Student: What surface does this antibody Fv cover on its target, a DUF4926 domain-containing protein from Mycobacteriaceae?

The target is: MKAREWDSVVLTVDVPGAFRDNIPKGTTGVVIEAYEQPTEGYAVDVSIPDESSLSGFQYDNVILYPDQFDVVPTDSP

The starting Fv is: VH: QVQLVQSGAEVKKPGASVKVSCKASGYRFTVYYINWVRQAPGQGLEWMGNIHAGDGETNYNEKFKNRVTMTRDTSTSTVYMELSSLRSEDTAVYYCARFSVGFLNYWGQGTLVTVSS VL: DIVMTQSPDSLAVSLGERATINCKSSQSLLYSGGRINILTWYQQKPGQPPKLLIYWGSIRASGVPDRFSGSGSGTDFTLTISSLQAEDVAVYYCQNFHKGRATFGGGTKVEIK

A model of the two together, with the target as the first chain:
């Protein structure tokens, strides 16, 4: 498995969201579930910058395949 | 183990409000949506809305939009659903459930709210 | 809004026989380039919350017996119980999630004939 539950990730392509039609490349999120069936996949809670919202973010959920994200290391330089 | 434990049954008069709690445990509360679903006696399931537990962002079913308020307290890992201006047709079991892209994988035990007609 | 239509409303099946429940949506439930259908099946017994059976059209949830299967794509979906057991007497619901909203089918009550 490329990632585990609660790993941080960043999208490398645009994908559809559960709440909206498109979540852009570069959006960050947290893995909320990892699947082996029907193929390796990940449910991810994404945070979308939004200056108009009280927190500065809106949220969505996406389904990602291994070629659609990078894992964000916890040991950043 | 993921658990959602709801507050106890309530009896209300028409025009009152009810606030049901749902305490989560066993997972990272702040990165999941919690949905609220109700079921009137002998009837099917009706989605009321959801809340992002980390941020408090809400999405309401238009049917309830002006009577429902969903909130959360991250310090206690608890979500709340408040329904105001109660009527007899609001008599139902109210469920909280954790969302995972497209489905509700963990459900609370349900809270019966009875509104006298 | 998506309309979910379940059929039949009730179904009586002999022990060990096949039960088939249908769910139709007013719009396609395909997601992520057609790889996944956002269609879920729940089982609910009296006095209990719904229990997740099948998600994404065809994936069995953990602990769900092999006799339960989901099939279909797009707008037409089927839950099949290949050999009905006494403990399978329940109401079954389909559900979609689309643009931030969940919609449930009307339910199908399954009984022993």
């Amino acid at each position: 498995m490329k990632a585990r539950e609660w790993d941080s990730v960043v999208l490398t392509v645009d994908v559809p969201g559960a709440f909206r039609d498109n979540i852009p490349k570069g959006t960050t999120g947290v893995v909320i579930e990892a699947y082996e069936q029907p193929t390796e996949g990940y449910a991810v809670d994404v945070s979308i910058p939004d200056e108009s919202s009280l927190s500065g973010f809106q949220y969505d959920n996406v389904i990602l395949y291994p070629d659609q994200f990078d894992v964000v290391p916890t040991d950043s330089p | 183990q993921v658990q959602l434990v709801q507050s106890g049954a309530e009896v209300k008069k028409p025009g009152a409000s009810v606030k049901v709690s749902c305490k989560a445990s066993g997972y990272r509360f702040t990165v999941y949506y919690i949905n609220w679903v109700r079921q009137a006696p002998g009837q099917g399931l009706e989605w009321m809305g959801n809340i992002h537990a980390g941020d408090g962002e809400t999405n309401y079913n238009e049917k309830f939009k002006n009577r429902v308020t969903m909130t959360r307290d991250t310090s206690t890992s608890t979500v709340y659903m408040e329904l105001s201006s109660l009527r007899s047709e609001d008599t139902a079991v109210y469920y909280c459930a954790r969302f995972s892209v497209g489905f509700l994988n963990y459900w609370g035990q349900g809270t019966l709210v009875t509104v006298s007609s | 809004d998506i309309v979910m239509t379940q059929s039949p409303d009730s179904l009586a099946v002999s022990l060990g026989e096949r039960a088939t429940i249908n769910c139709k949506s007013s719009q396609s439930l395909l997601y992520s380039g057609g790889r996944i259908n956002i269609l879920t099946w729940y089982q609910q017994k009296p006095g209990q919350p719904p229990k997740l059976l099948i998600y994404w059209g065809s994936i069995r949830a953990s602990g769900v017996p092999d006799r339960f299967s989901g099939s279909g794509s797009g707008t037409d979906f089927t839950l099949t119980i290949s050999s009905l057991q006494a403990e399978d007497v329940a109401v079954y619901y389909c559900q979609n999630f689309h643009k931030g909203r969940a919609t449930f089918g009307g339910g199908t009550k399954v009984e022993i004939k």

Tutor: It covers several strands and neighboring loops, where aromatic and aliphatic side chains lie among acidic ones. All structures here are modelled, and each effect on binding is a computed judgment of the interface rather than a measurement.

HC and LC mark the antibody's heavy and light chains, each numbered sequentially; unmarked residues belong to the target. The template is the best design so far.

Student: What does the first round, HC S100V + LC S32L, do?

Tutor: Predicted binding is stronger, and both swaps enter the template. In CDR-H3, HC V100 trades serine's hydrogen bonds to E33 and Y35 for packing against I32 and E33. In CDR-L1, LC L32 rests on P16, which serine only grazes. Burying more nonpolar surface probably helps, though neither swap can be credited alone.

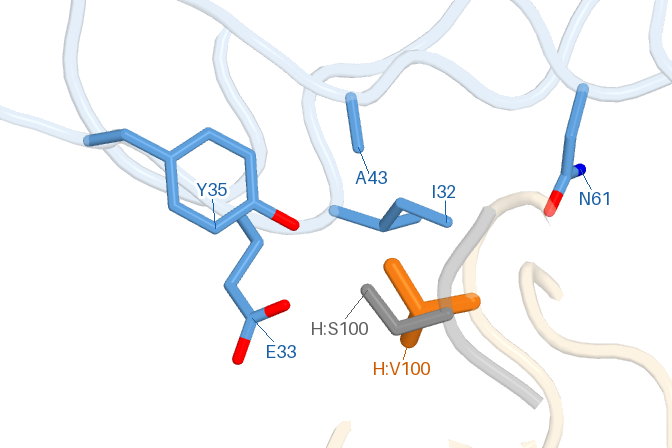
HC S100V near I32, E33 and Y35, with the old side chain gray, the new one orange and target residues blue. These views use one predicted model apiece and draw its polar contacts as dashes; the text counts only contacts that most of the models share.

Student: And LC Y31F + LC I38L + LC Y55F + LC K99R?

Tutor: These are expected to enhance affinity, and all carry forward. LC F31 gives up hydrogen bonds to the P16 and I63 backbones but adds packing on G17 and A18. In CDR-L3, LC R99 forms a salt bridge with D21. LC F55 still meets Y35, and LC L38 makes no lasting contact. The gain may come from the charge pair or the fit against the loop.

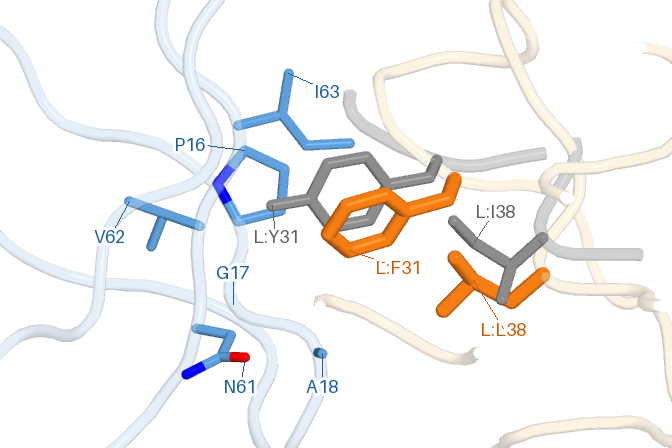
LC Y31F + LC I38L, shown with P16, G17, A18 and I63.

Student: What about HC Y33W + HC F103Y?

Tutor: The pair is predicted to stabilize the complex and joins the template. In CDR-H1, HC W33 loses a hydrogen bond to the Y59 backbone but offers F19 and Y59 a broader ring. HC Y103 hydrogen-bonds to Y35, which phenylalanine hardly reaches. Either could account for the gain.

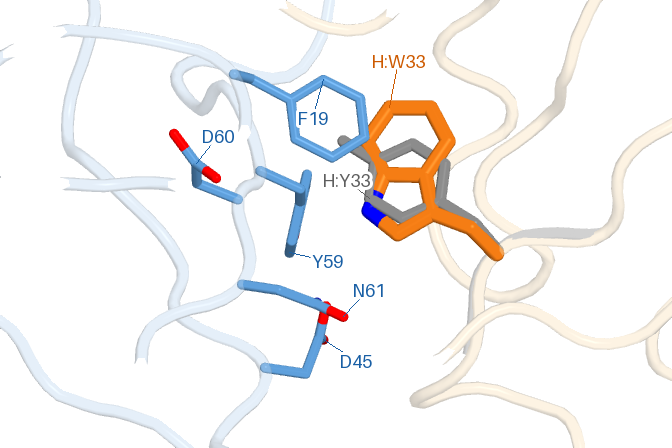
HC Y33W beside F19 and Y59.

Student: How does HC N105K + LC R35L fare?

Tutor: Predicted binding is about the same, so the template stays. HC K105, like asparagine, only skims E33 and gains no salt bridge. LC L35 takes over arginine's packing on Y65, suggesting that this contact needs no charge.

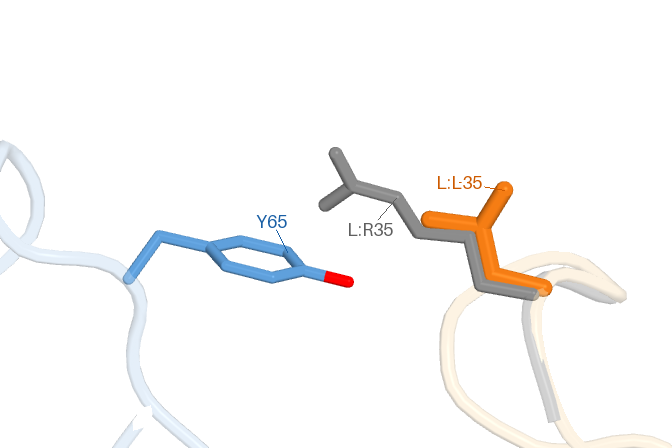
LC R35L beside Y65.

Student: And HC R28T + HC E57G + HC Y103D + HC N105S?

Tutor: Predicted binding is far weaker, and none is kept. HC T28 still touches W6, but HC G57 in CDR-H2 loses the Q58 contact and the bond to the Y59 backbone. HC D103 drops the Y35 bond, and HC S105 loses a faint touch on E33. The missing hydrogen bonds are plausible causes.

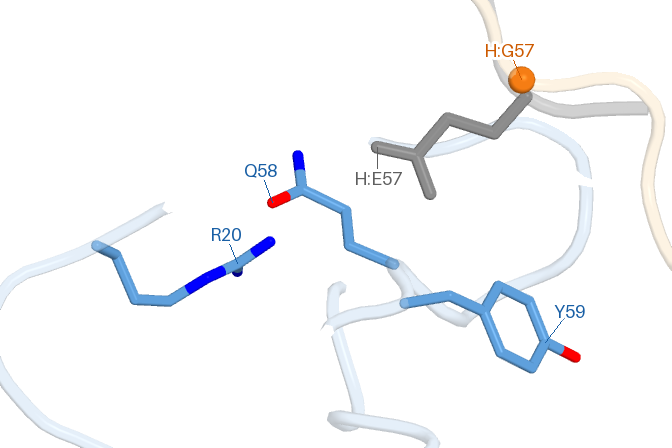
HC E57G with R20, Q58 and Y59.

Student: What happens with HC Y32R + HC F99I + LC R35S + LC F55Y?

Tutor: This round is expected to reduce affinity and is set aside. HC R32 gains salt bridges to E5 and E33 but loses the hydrogen bond to W6. HC I99 lacks the ring that lies against F19 and N61, LC S35 scarcely reaches Y65, and LC Y55 keeps the Y35 contact. The new charge pairs apparently cannot repay those losses.

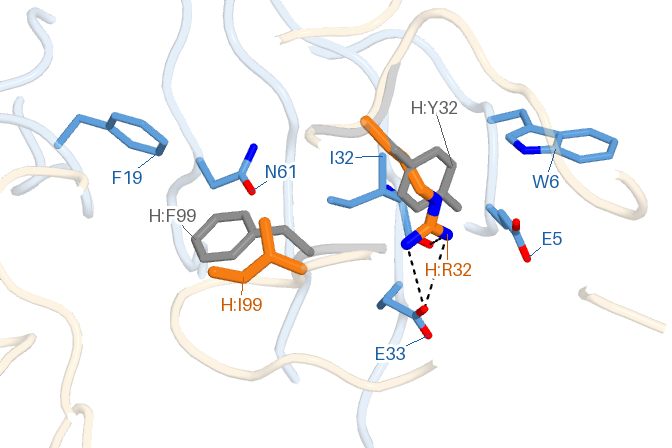
HC Y32R + HC F99I with E5, W6, F19, E33 and N61.

Student: And HC Y27L + HC F99I + LC L32V + LC R35L?

Tutor: Expected affinity is essentially unchanged, as is the template. Packing thins at W6, F19, N61, P16 and I63, and LC L35 leaves Y65. New contacts elsewhere, including a salt bridge from HC R98 to E33, may compensate. So HC F99I is tolerable in at least this combination.

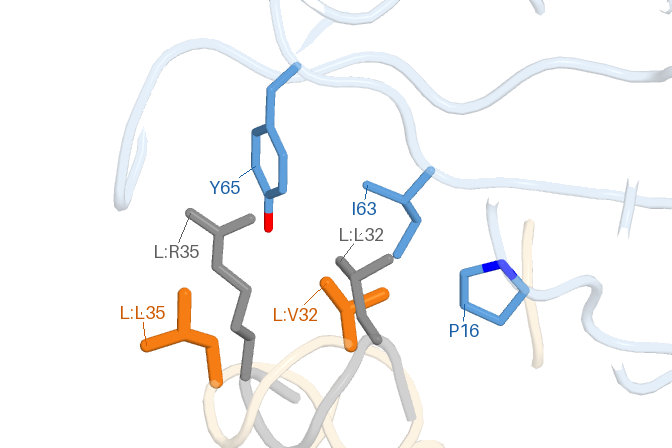
LC L32V + LC R35L with P16, I63 and Y65.

Student: What does HC V31R + HC D55F + HC E57L + LC R35F do?

Tutor: It is predicted to destabilize the complex greatly, so the template holds. HC R31 reaches D45 for a salt bridge but abandons I32. HC F55 and HC L57 both lie against Y59, yet their side chains cannot make the former hydrogen bonds to S55 and the Y59 backbone. LC F35 stays on Y65. The losses at I32 and around CDR-H2 may both matter.

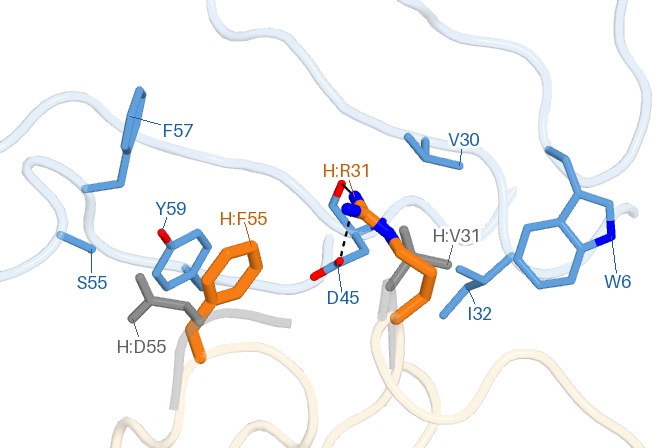
HC V31R + HC D55F with I32, D45, S55 and Y59.

Student: How about HC D55I + HC E57H + LC L32Y + LC F55V?

Tutor: Predicted binding is weaker, and these swaps are dropped. HC I55 only packs, while HC H57 takes over the S55 hydrogen bond and releases the Y59 backbone. LC Y32 leaves I63, reaches V15 and bonds to Q68. In the framework, the small LC V55 loses Y35. The losses seem to outweigh the additions.

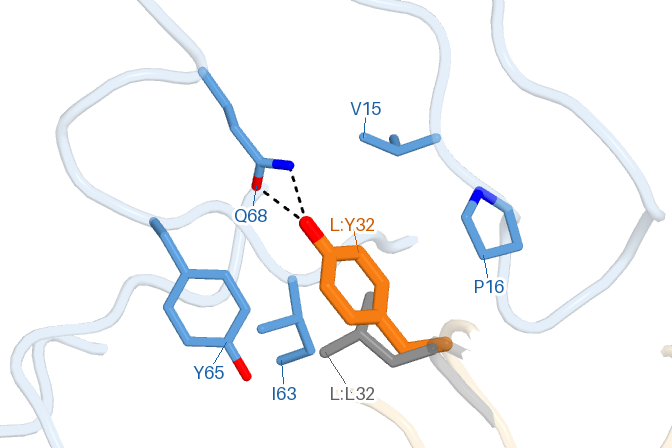
LC L32Y with V15, P16, I63, Y65 and Q68.

Student: And HC V101G + HC Y103I?

Tutor: The pair is expected to reduce affinity and is not adopted. HC G101 keeps its backbone bond to N61 but has no side chain to cover A43, N61 and I63. HC I103 loses the Y35 bond. Either loss could hurt, and glycine may also loosen CDR-H3.

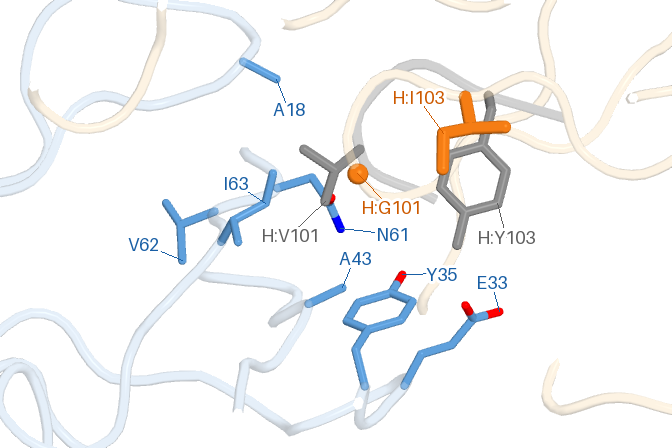
HC V101G + HC Y103I with Y35, A43, N61 and I63.

Student: What comes of HC Y27T + HC W33L + HC F99L + HC Y103F?

Tutor: Much weaker predicted binding leaves the template in place. HC L33 and HC L99 retain F19 but lose Y59 and N61, respectively, and HC F103 lacks the hydroxyl for Y35. HC T27 gains a bond to W6, while the unchanged HC Y32 loses hold of W6 and I32. Removing several rings together probably unsettles the wider fit.

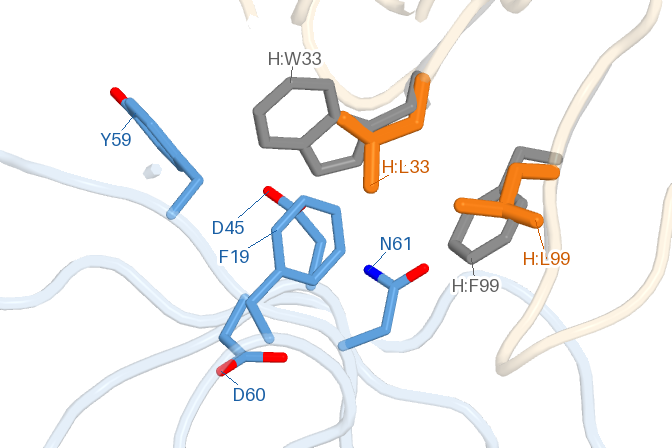
HC W33L + HC F99L with F19, Y59 and N61.

Student: And HC D55S + HC L104F + LC L32N + LC F55Y?

Tutor: The predicted effect is neutral, so nothing carries forward. HC S55 keeps Y59 without bonding to S55, which suggests that bond is dispensable. LC N32 exchanges leucine's packing for a hydrogen bond to Y65. LC Y55 still meets Y35, and HC F104, like leucine, stays off the target.

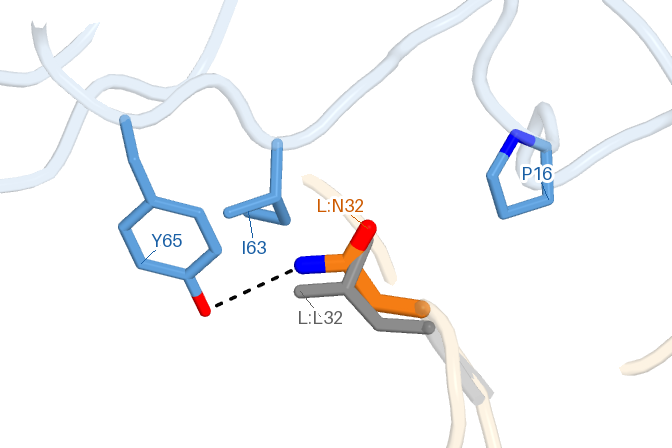
LC L32N with P16, I63 and Y65.

Student: What about HC G26A + LC R35Y?

Tutor: Modelled affinity is similar, and the template remains. HC A26 loses a marginal touch on W6, and LC Y35 fails to settle on Y65. Both contacts appear to contribute little.

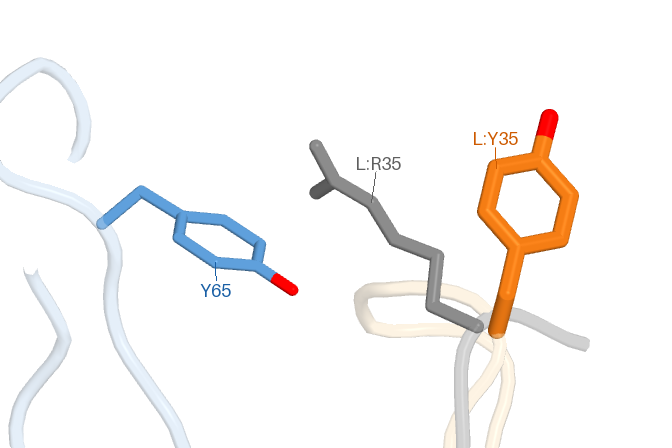
LC R35Y shown with Y65.

Student: And LC F31Y + LC L32N?

Tutor: Predicted binding holds level, so neither is kept. LC Y31 regains its bonds to the P16 and I63 backbones but leaves A18, while LC N32 again trades packing for a bond to Y65. Polar and nonpolar arrangements seem comparably suited to this patch.

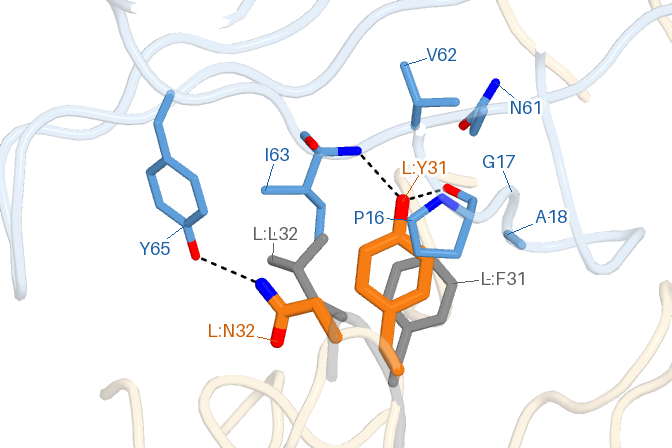
LC F31Y + LC L32N with P16, A18, I63 and Y65.

Student: How does HC H52Q + HC E57S + HC R98D + LC F31L fare?

Tutor: It is expected to reduce affinity sharply and is discarded. HC Q52 loses histidine's bond to D45, and HC S57 loses Q58 and Y59. HC D98 replaces a positive charge near E33 with a potentially repulsive one. LC L31 keeps P16 but uncovers G17 and A18. Their separate costs cannot be told apart.

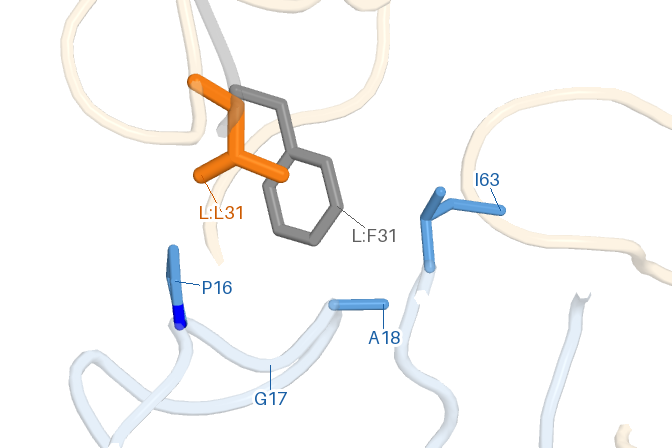
LC F31L with P16, G17 and A18.

Student: Which design is best overall?

Tutor: The template from round three, whose predicted binding is far stronger than the starting design's. It carries HC Y33W + HC S100V + HC F103Y + LC Y31F + LC S32L + LC I38L + LC Y55F + LC K99R.

Its sequence is: VH: QVQLVQSGAEVKKPGASVKVSCKASGYRFTVYWINWVRQAPGQGLEWMGNIHAGDGETNYNEKFKNRVTMTRDTSTSTVYMELSSLRSEDTAVYYCARFVVGYLNYWGQGTLVTVSS VL: DIVMTQSPDSLAVSLGERATINCKSSQSLLFLGGRINLLTWYQQKPGQPPKLLIFWGSIRASGVPDRFSGSGSGTDFTLTISSLQAEDVAVYYCQNFHRGRATFGGGTKVEIK

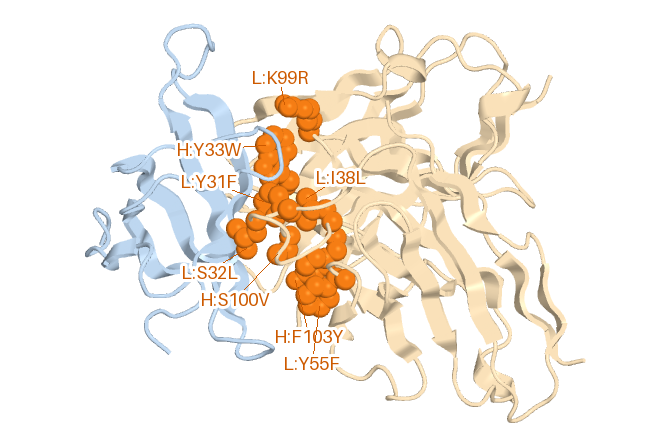
The final complex, with the target pale blue, the binder pale orange and side chains that differ from the start as orange spheres.

Student: So what does this target want from a binder?

Tutor: The swaps come in groups, so preferences at single positions are inferences. The predictions favor compact nonpolar side chains on the strands: HC V100 on I32, and HC V101 on A43, N61 and I63. Around them they favor rings: HC Y32 at W6 and I32, HC W33 at F19 and Y59, and phenylalanine or tyrosine at LC 31 by P16 and LC 55 by Y35.

The favored polar partners are HC H52 for D45, HC E57 for the Y59 backbone, HC Y103 for Y35 and LC R99 for D21. LC 32 and LC 35 are more forgiving.

Avoid removing several rings at once or sacrificing existing contacts for new salt bridges. Be especially wary of replacing HC E57 or HC Y103, since every round that does so has weaker predicted binding.